The target was secoisolariciresinol dehydrogenase from the legume family (Fabaceae), and the sequence used may represent just one domain of it.

Target sequence: MASVSAVSAFVKRLEGKVAIITGGASGLGAATARLFSKHGAKVVIADIQDDLGLSVAKDLESASYVHCDVTKEEDVENAVNTTVSKHGKLDIMLNNAGISDKIKTSILDKTTTSLILRE

Its site combined a largely hydrophobic helix face with a neighbouring strand, bordered by basic residues. The binder was a nanobody (VHH) of 121 residues, numbered sequentially here rather than by an antibody scheme.

Starting nanobody: DVQLQESGGGSVQAGGSLTLSCTASGLNYRTSFMGWYRQAPGKERELIATILLGGPIIYKDSVQGRFIITRDNTGDNTKSTVTLQMNRLKPEDTAVYYCNTLEVFTERETWGQGTRVTVSS

Predicted starting complex, target first:
Amino acid sequence: MASVSAVSAFVKRLEGKVAIITGGASGLGAATARLFSKHGAKVVIADIQDDLGLSVAKDLESASYVHCDVTKEEDVENAVNTTVSKHGKLDIMLNNAGISDKIKTSILDKTTTSLILRE
Amino acid sequence: DVQLQESGGGSVQAGGSLTLSCTASGLNYRTSFMGWYRQAPGKERELIATILLGGPIIYKDSVQGRFIITRDNTGDNTKSTVTLQMNRLKPEDTAVYYCNTLEVFTERETWGQGTRVTVSS
Repeated sequence: MASVSAVSAFVKRLEGKVAIITGGASGLGAATARLFSKHGAKVVIADIQDDLGLSVAKDLESASYVHCDVTKEEDVENAVNTTVSKHGKLDIMLNNAGISDKIKTSILDKTTTSLILRE
Repeated sequence: DVQLQESGGGSVQAGGSLTLSCTASGLNYRTSFMGWYRQAPGKERELIATILLGGPIIYKDSVQGRFIITRDNTGDNTKSTVTLQMNRLKPEDTAVYYCNTLEVFTERETWGQGTRVTVSS
């Protein structure tokens, strides 16, 4: 007998969304990437841990990896540009890279807020 | 175990505003999404707004610009409160609104008991 929980598990709350997860190669970031993928998102794992990030991406449906040091504006810009080139958009930027200071470049902070709120 | 307390529902005329509140105890806010769903009679439960880890927010298209979700996690991770400010309410917003949490590592969901919102024309 299917329970209400089983019905809820088929609801994909992120279906069709395109997300970048910084720090996505391990820990909370990797778990979030798996959960996003389970809920229908296309996930780009942005990390400096290349082997781990590629491994996580290979385990997931519709995931990929890009090298990204979040302290370098050019790496973050490259991660965004690569994502938009591949998927046509960016809906979610999850800044999970494990530093207390989030990316503070004026453009990326504003872009992240705007892109995350677009539905 | 996560426990949810919802409040703020009620009746309002079209164009009015309501604020829903949901306080979660026992939740690790650093590893959990919080959000609101609604269900009108005879319809499927649908996502209204979710706050993801780190603060990103997803809104249902039809409520974007009218509804504002916020989460207060300052200082103490034993309680987390999410608030849904609903402005310019329409009769089609009439539904039972449910608070929801989703823990990332365990994938455990917790649902509130529901708060009825009625918008009369």

All structures and binding outcomes were predicted by computer, not measured.

In the starting model, the binder's Phe33, Leu102, Val104 and Phe105 covered the helix face around target Leu28 to Phe36, while CDR2 reached target Ile92 and Leu94 on the strand. Binder Glu107 formed a salt bridge with target Lys38, and binder Tyr37, Asn100 and Glu109 held target Arg13. This design served as the first lead.

## Mutant 1

F33L/L52G/L53F/Y59L was predicted to impair binding. In the current lead, Phe33 of CDR1 and Leu52 of CDR2 shared target Phe36, binder Leu53 met target Leu28 and Leu94, and binder Tyr59 was peripheral. The mutant could not be placed reliably, so any explanation was an inference, but glycine may have left a hydrophobic gap.

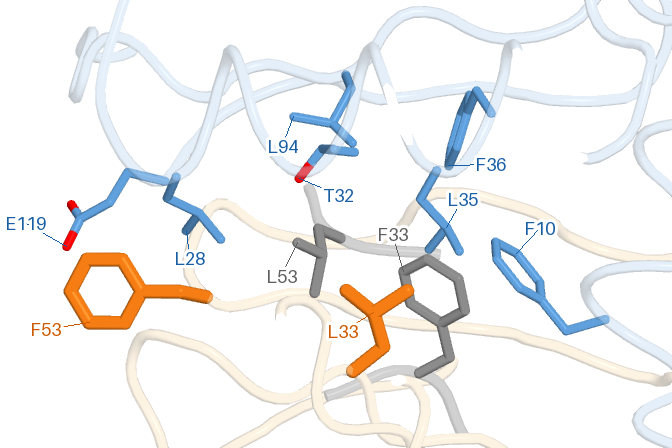
F33L and L53F near target Leu28, Leu35, Phe36 and Leu94, with old side chains gray, new ones orange and target residues blue. These views use one predicted model apiece and draw its polar contacts as dashes; the discussion ignores those that don't recur across predictions.

## Mutant 2

G54D/P56L/V104I/E107Q was expected to reduce affinity sharply. Binder Gly54 and Pro56 had bordered target Leu94, and Val104 of CDR3 had sat on the helix. No dependable pose emerged, though neutral glutamine could not have kept the salt bridge to target Lys38.

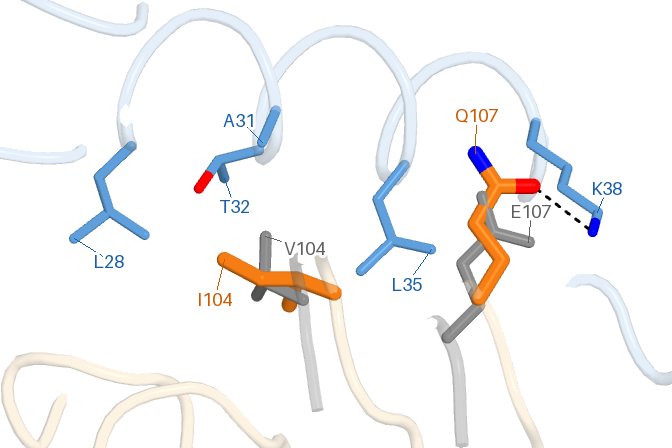
V104I and E107Q beside target Ala31, Leu35 and Lys38.

## Mutant 3

Impaired binding was predicted for R30K/P56N/L102S/F105Y. Binder Pro56, Leu102 and Phe105 had rested on target Leu94, Leu35 and Leu28, respectively, and each became more polar. The new contacts were uncertain, and no single mutation could be blamed.

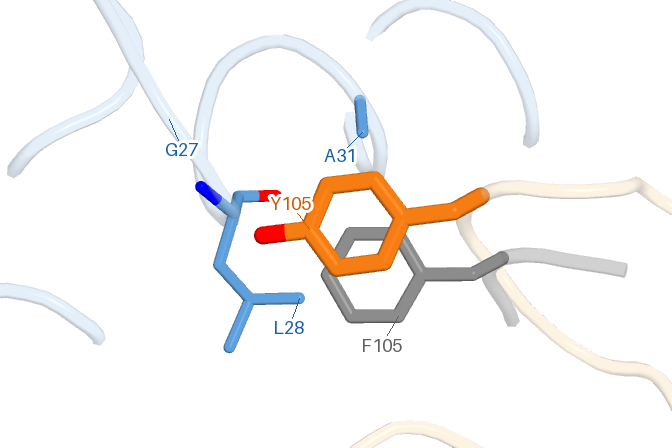
F105Y with target Gly27, Leu28 and Ala31.

## Mutant 4

The pair F33V/E107K was predicted to impair binding severely. Valine removed a ring that had touched target Leu35 and Phe36, while lysine reversed the charge facing target Lys38. Repulsion was a plausible cause, although the complex was too uncertain to show it.

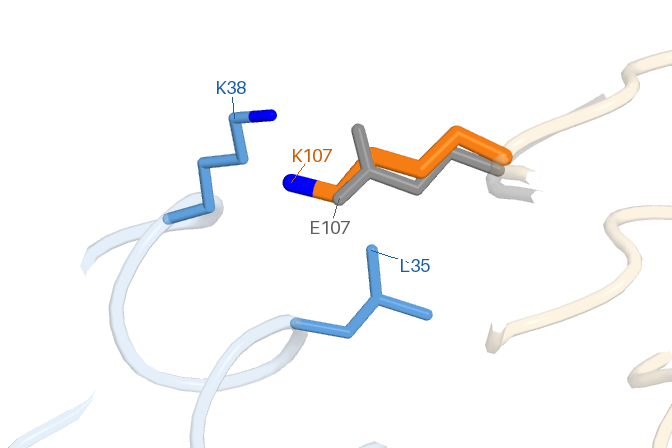
E107K, overlaid on the current lead's pose, near target Leu35 and Lys38.

## Mutant 5

For P56D/I57F/L102F/F105K, expected affinity fell steeply. Charges replaced binder Pro56 on the strand and Phe105 at target Gly27, Leu28 and Ala31, and the side chain facing target Leu35 grew. Binder Ile57 had lacked a stable partner. Burying charge may have been costly, but no trustworthy pose confirmed this.

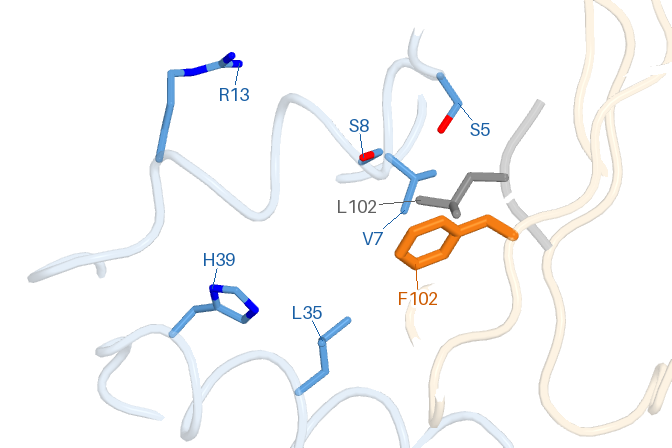
L102F among target Arg13, Leu35 and His39.

## Mutant 6

G54Q/E107L was expected to reduce affinity greatly. Binder Gly54 had only grazed target Leu94, whereas binder Glu107 had paired with target Lys38. The mutant's placement was unresolved, leaving the lost charge pair as the likelier explanation.

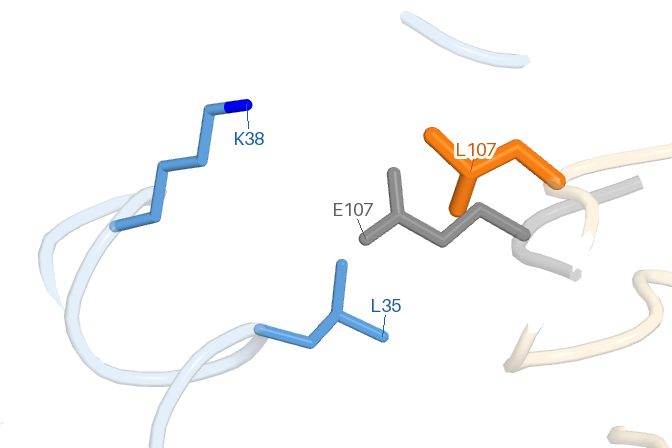
E107L next to target Leu35 and Lys38.

## Mutant 7

With R30F/F105T, binding was predicted to weaken. Arg30 of CDR1 had scarcely reached target Leu28, but binder Phe105 had covered the start of the helix. Threonine was perhaps too small to do the same, though its contacts could not be established.

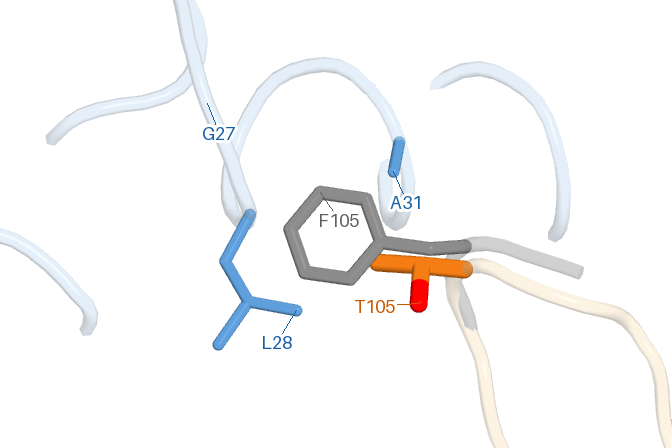
F105T facing target Gly27, Leu28 and Ala31.

## Mutant 8

A large reduction in affinity was expected from G55D/P56L/I58Y/E107L. Binder Gly55 had made no consistent contact, while its neighbours Pro56 and Ile58 had lain on target Leu94 and Ile92. Without a reliable pose, disturbed strand packing could not be separated from another loss of the bridge to target Lys38.

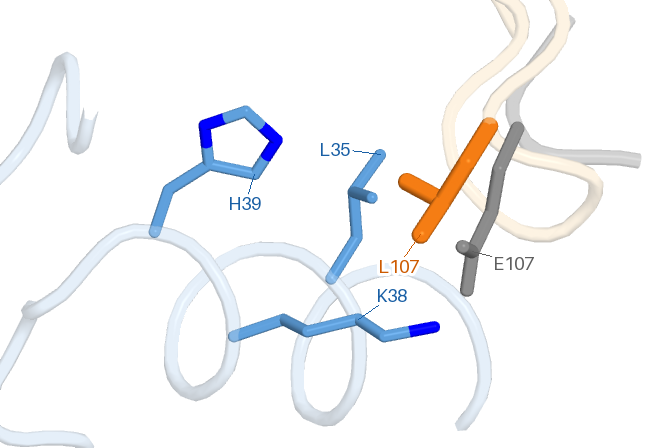
E107L, superimposed on the current lead's pose, with target Leu35, Lys38 and His39.

## Mutant 9

G54M/V104I was predicted to impair binding. Binder Val104 had nestled among target Leu28, Ala31, Thr32 and Leu35, where even an extra carbon might crowd the fit. The new arrangement was unclear, and methionine near target Leu94 could also have been responsible.

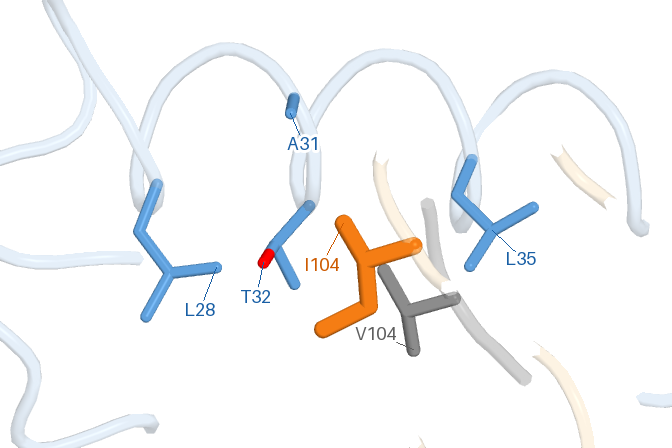
V104I amid target Leu28, Ala31, Thr32 and Leu35.

## Mutant 10

Predicted binding suffered badly with P56N/V104F. Asparagine replaced the proline on target Leu94, and a bulky ring replaced the valine on the helix. Crowding near target Ala31 seemed plausible, although no credible complex was obtained.

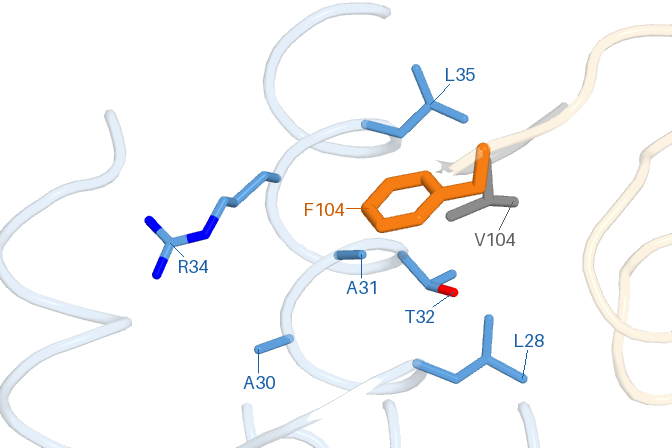
V104F, laid onto the current lead's pose, against target Leu28, Ala31, Thr32 and Leu35.

## Mutant 11

L52F/G54L/P56S/E107I was expected to reduce affinity substantially. It remodelled CDR2 where that loop had met target Phe36, Ile92 and Leu94, and again removed the acid opposite target Lys38. New contacts were undetermined, but the result resembled those of the other mutants lacking binder Glu107.

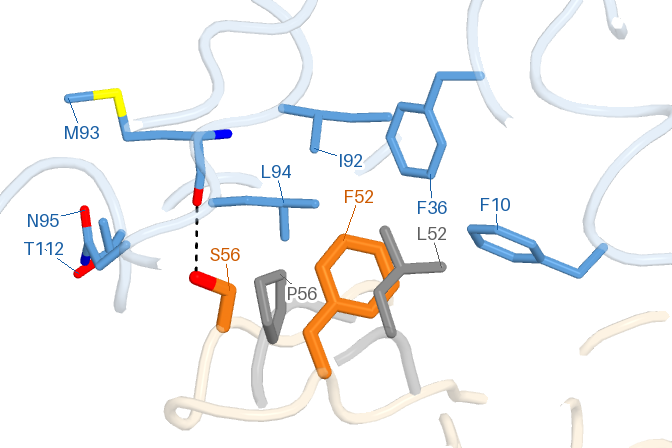
P56S and L52F near target Phe36, Ile92 and Leu94.

## Mutant 12

Y59W/V104S brought a major impairment in predicted binding. Binder Tyr59 had merely brushed target Glu119, so suspicion fell on serine, a poor substitute for valine between target Leu28 and Leu35. No firm pose was available to check that inference.

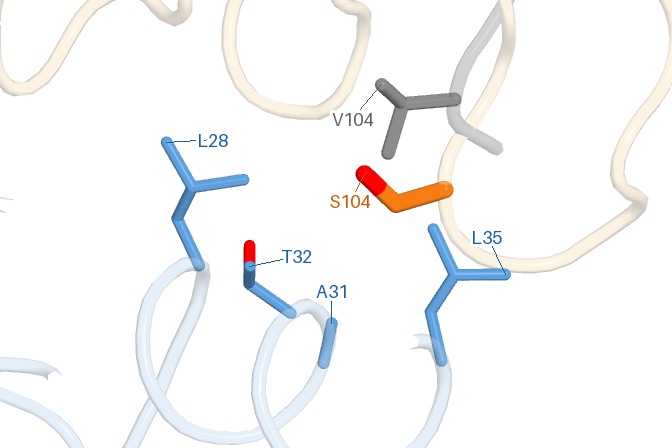
V104S with target Leu28, Ala31, Thr32 and Leu35.

## Mutant 13

N100R/F105L was predicted to impair binding strongly. Asn100 of CDR3 had hydrogen-bonded to target Arg13, which another arginine might repel, and leucine offered less surface than phenylalanine to target Leu28. The mutant's geometry was uncertain, and the starting design remained the current lead.

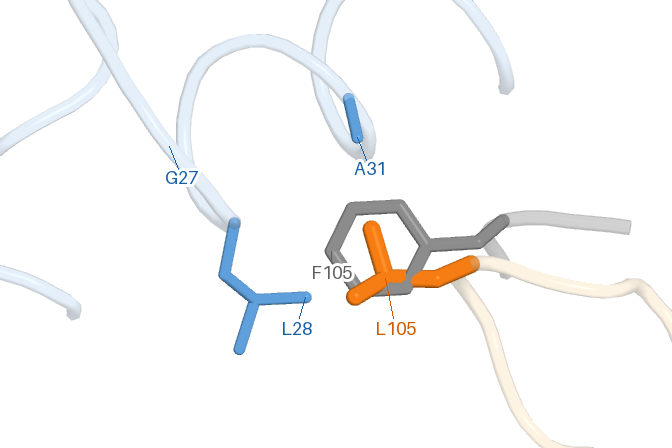
F105L beside target Gly27, Leu28 and Ala31.

## Mutant 14

T31Y/L102E was expected to enhance affinity. Tyr31 of CDR1 lay against target Leu28, as threonine had. Binder Leu102 had contacted only target Leu35; glutamate kept that contact, formed salt bridges with target Arg13 and Lys38, and both touched and hydrogen-bonded to target His39. The pose shifted, and framework Tyr37 gained contact with target Val11.

Glutamate probably suited this spot because its carbon stem could rest on leucine while its charge reached the basic border, though neither mutation was tested alone. Both were carried forward in the new lead.

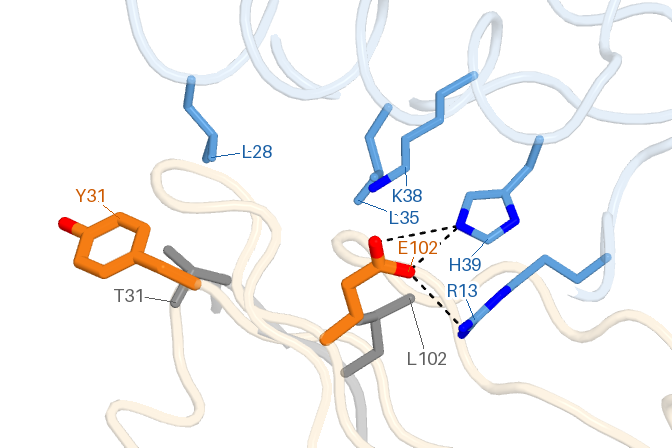
L102E and T31Y with target Arg13, Leu28, Leu35, Lys38 and His39.

## Mutant 15

Against the current lead, F33Y/L52F/L53A/P56D was expected to reduce affinity greatly. Binder Tyr33 preserved the contacts with target Leu35 and Phe36. In CDR2, however, Phe52 kept target Phe36 but lost Leu14 and Ile92, and binder Ala53 no longer reached target Leu28. Binder Glu102 also stopped packing against target His39.

Where proline had skimmed the strand, binder Asp56 met target Leu94, Ile116 and Arg118, hydrogen-bonding to the Arg118 backbone. These gains apparently did not offset the lost hydrophobic packing, and the mutant was dropped.

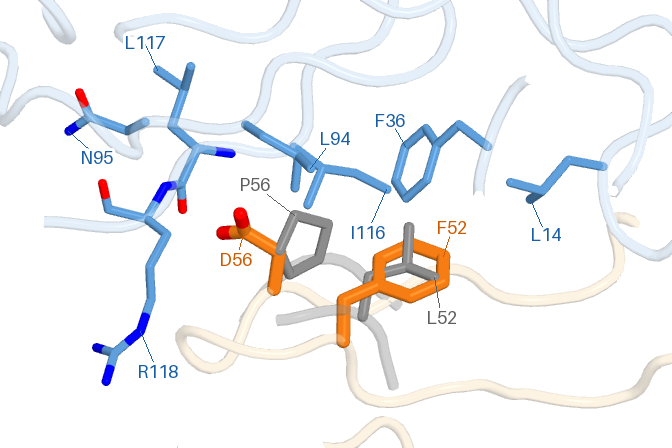
P56D and L52F near target Leu14, Phe36, Leu94, Ile116 and Arg118.

## Mutant 16

Y31R/F33V/G54Q/P56F was predicted to improve binding. Binder Gly54 had lacked a stable partner in the current lead; glutamine reached target Leu94, Asn95 and Glu119 and hydrogen-bonded to the Asn95 backbone. Binder Phe56 turned proline's light touch into packing across target Ile92, Met93, Leu94 and Ile116, a hydrophobic surface suited to a broad ring.

In CDR1, Arg31 only grazed target Leu28, and Val33 met target Arg13 instead of Leu35 and Phe36. The CDR2 gains probably outweighed those losses, and all four mutations were kept. Because F33V and G54Q were tolerated here, replacing binder Glu107 looked the likelier problem in mutants 4 and 6, although the backgrounds differed.

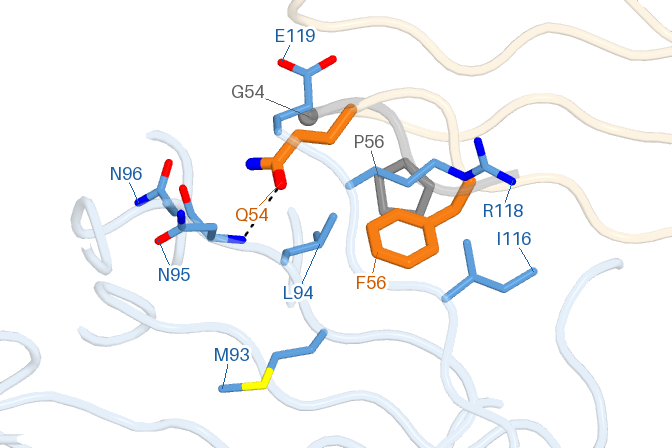
P56F and G54Q with target Met93, Leu94, Asn95, Ile116 and Glu119.

## Final design

Mutant 16 was the best overall, carrying T31R/F33V/G54Q/P56F/L102E relative to the start. Its predicted binding was far better than the starting design's, with moderate confidence in the modelled interface.

Final nanobody: DVQLQESGGGSVQAGGSLTLSCTASGLNYRRSVMGWYRQAPGKERELIATILLQGFIIYKDSVQGRFIITRDNTGDNTKSTVTLQMNRLKPEDTAVYYCNTEEVFTERETWGQGTRVTVSS

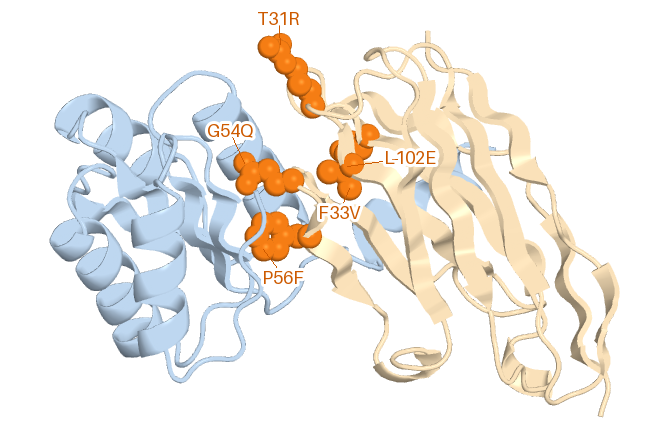
The whole final complex, with the target pale blue, the binder pale orange and side chains that differ from the start as orange spheres.

The predictions favoured an acidic CDR3 against the target's basic border. Binder Glu102 bridged target Arg13 and Lys38, binder Glu107 paired with that lysine, and binder Glu109 and Asn100 held the arginine. On the helix, they favoured a compact hydrophobic residue at binder position 104 and phenylalanine at 105. In CDR2, they favoured Leu52 against target Leu14 and Phe36, glutamine at binder position 54 for a backbone hydrogen bond, and an aromatic ring at 56 over the strand.

The clearest change to avoid was removing binder Glu107, which always accompanied a large predicted loss. Mutants that replaced binder Leu52, Val104 or Phe105, or put arginine at position 100, also fared worse. Since every mutant combined several mutations, these preferences for individual positions remained inferences.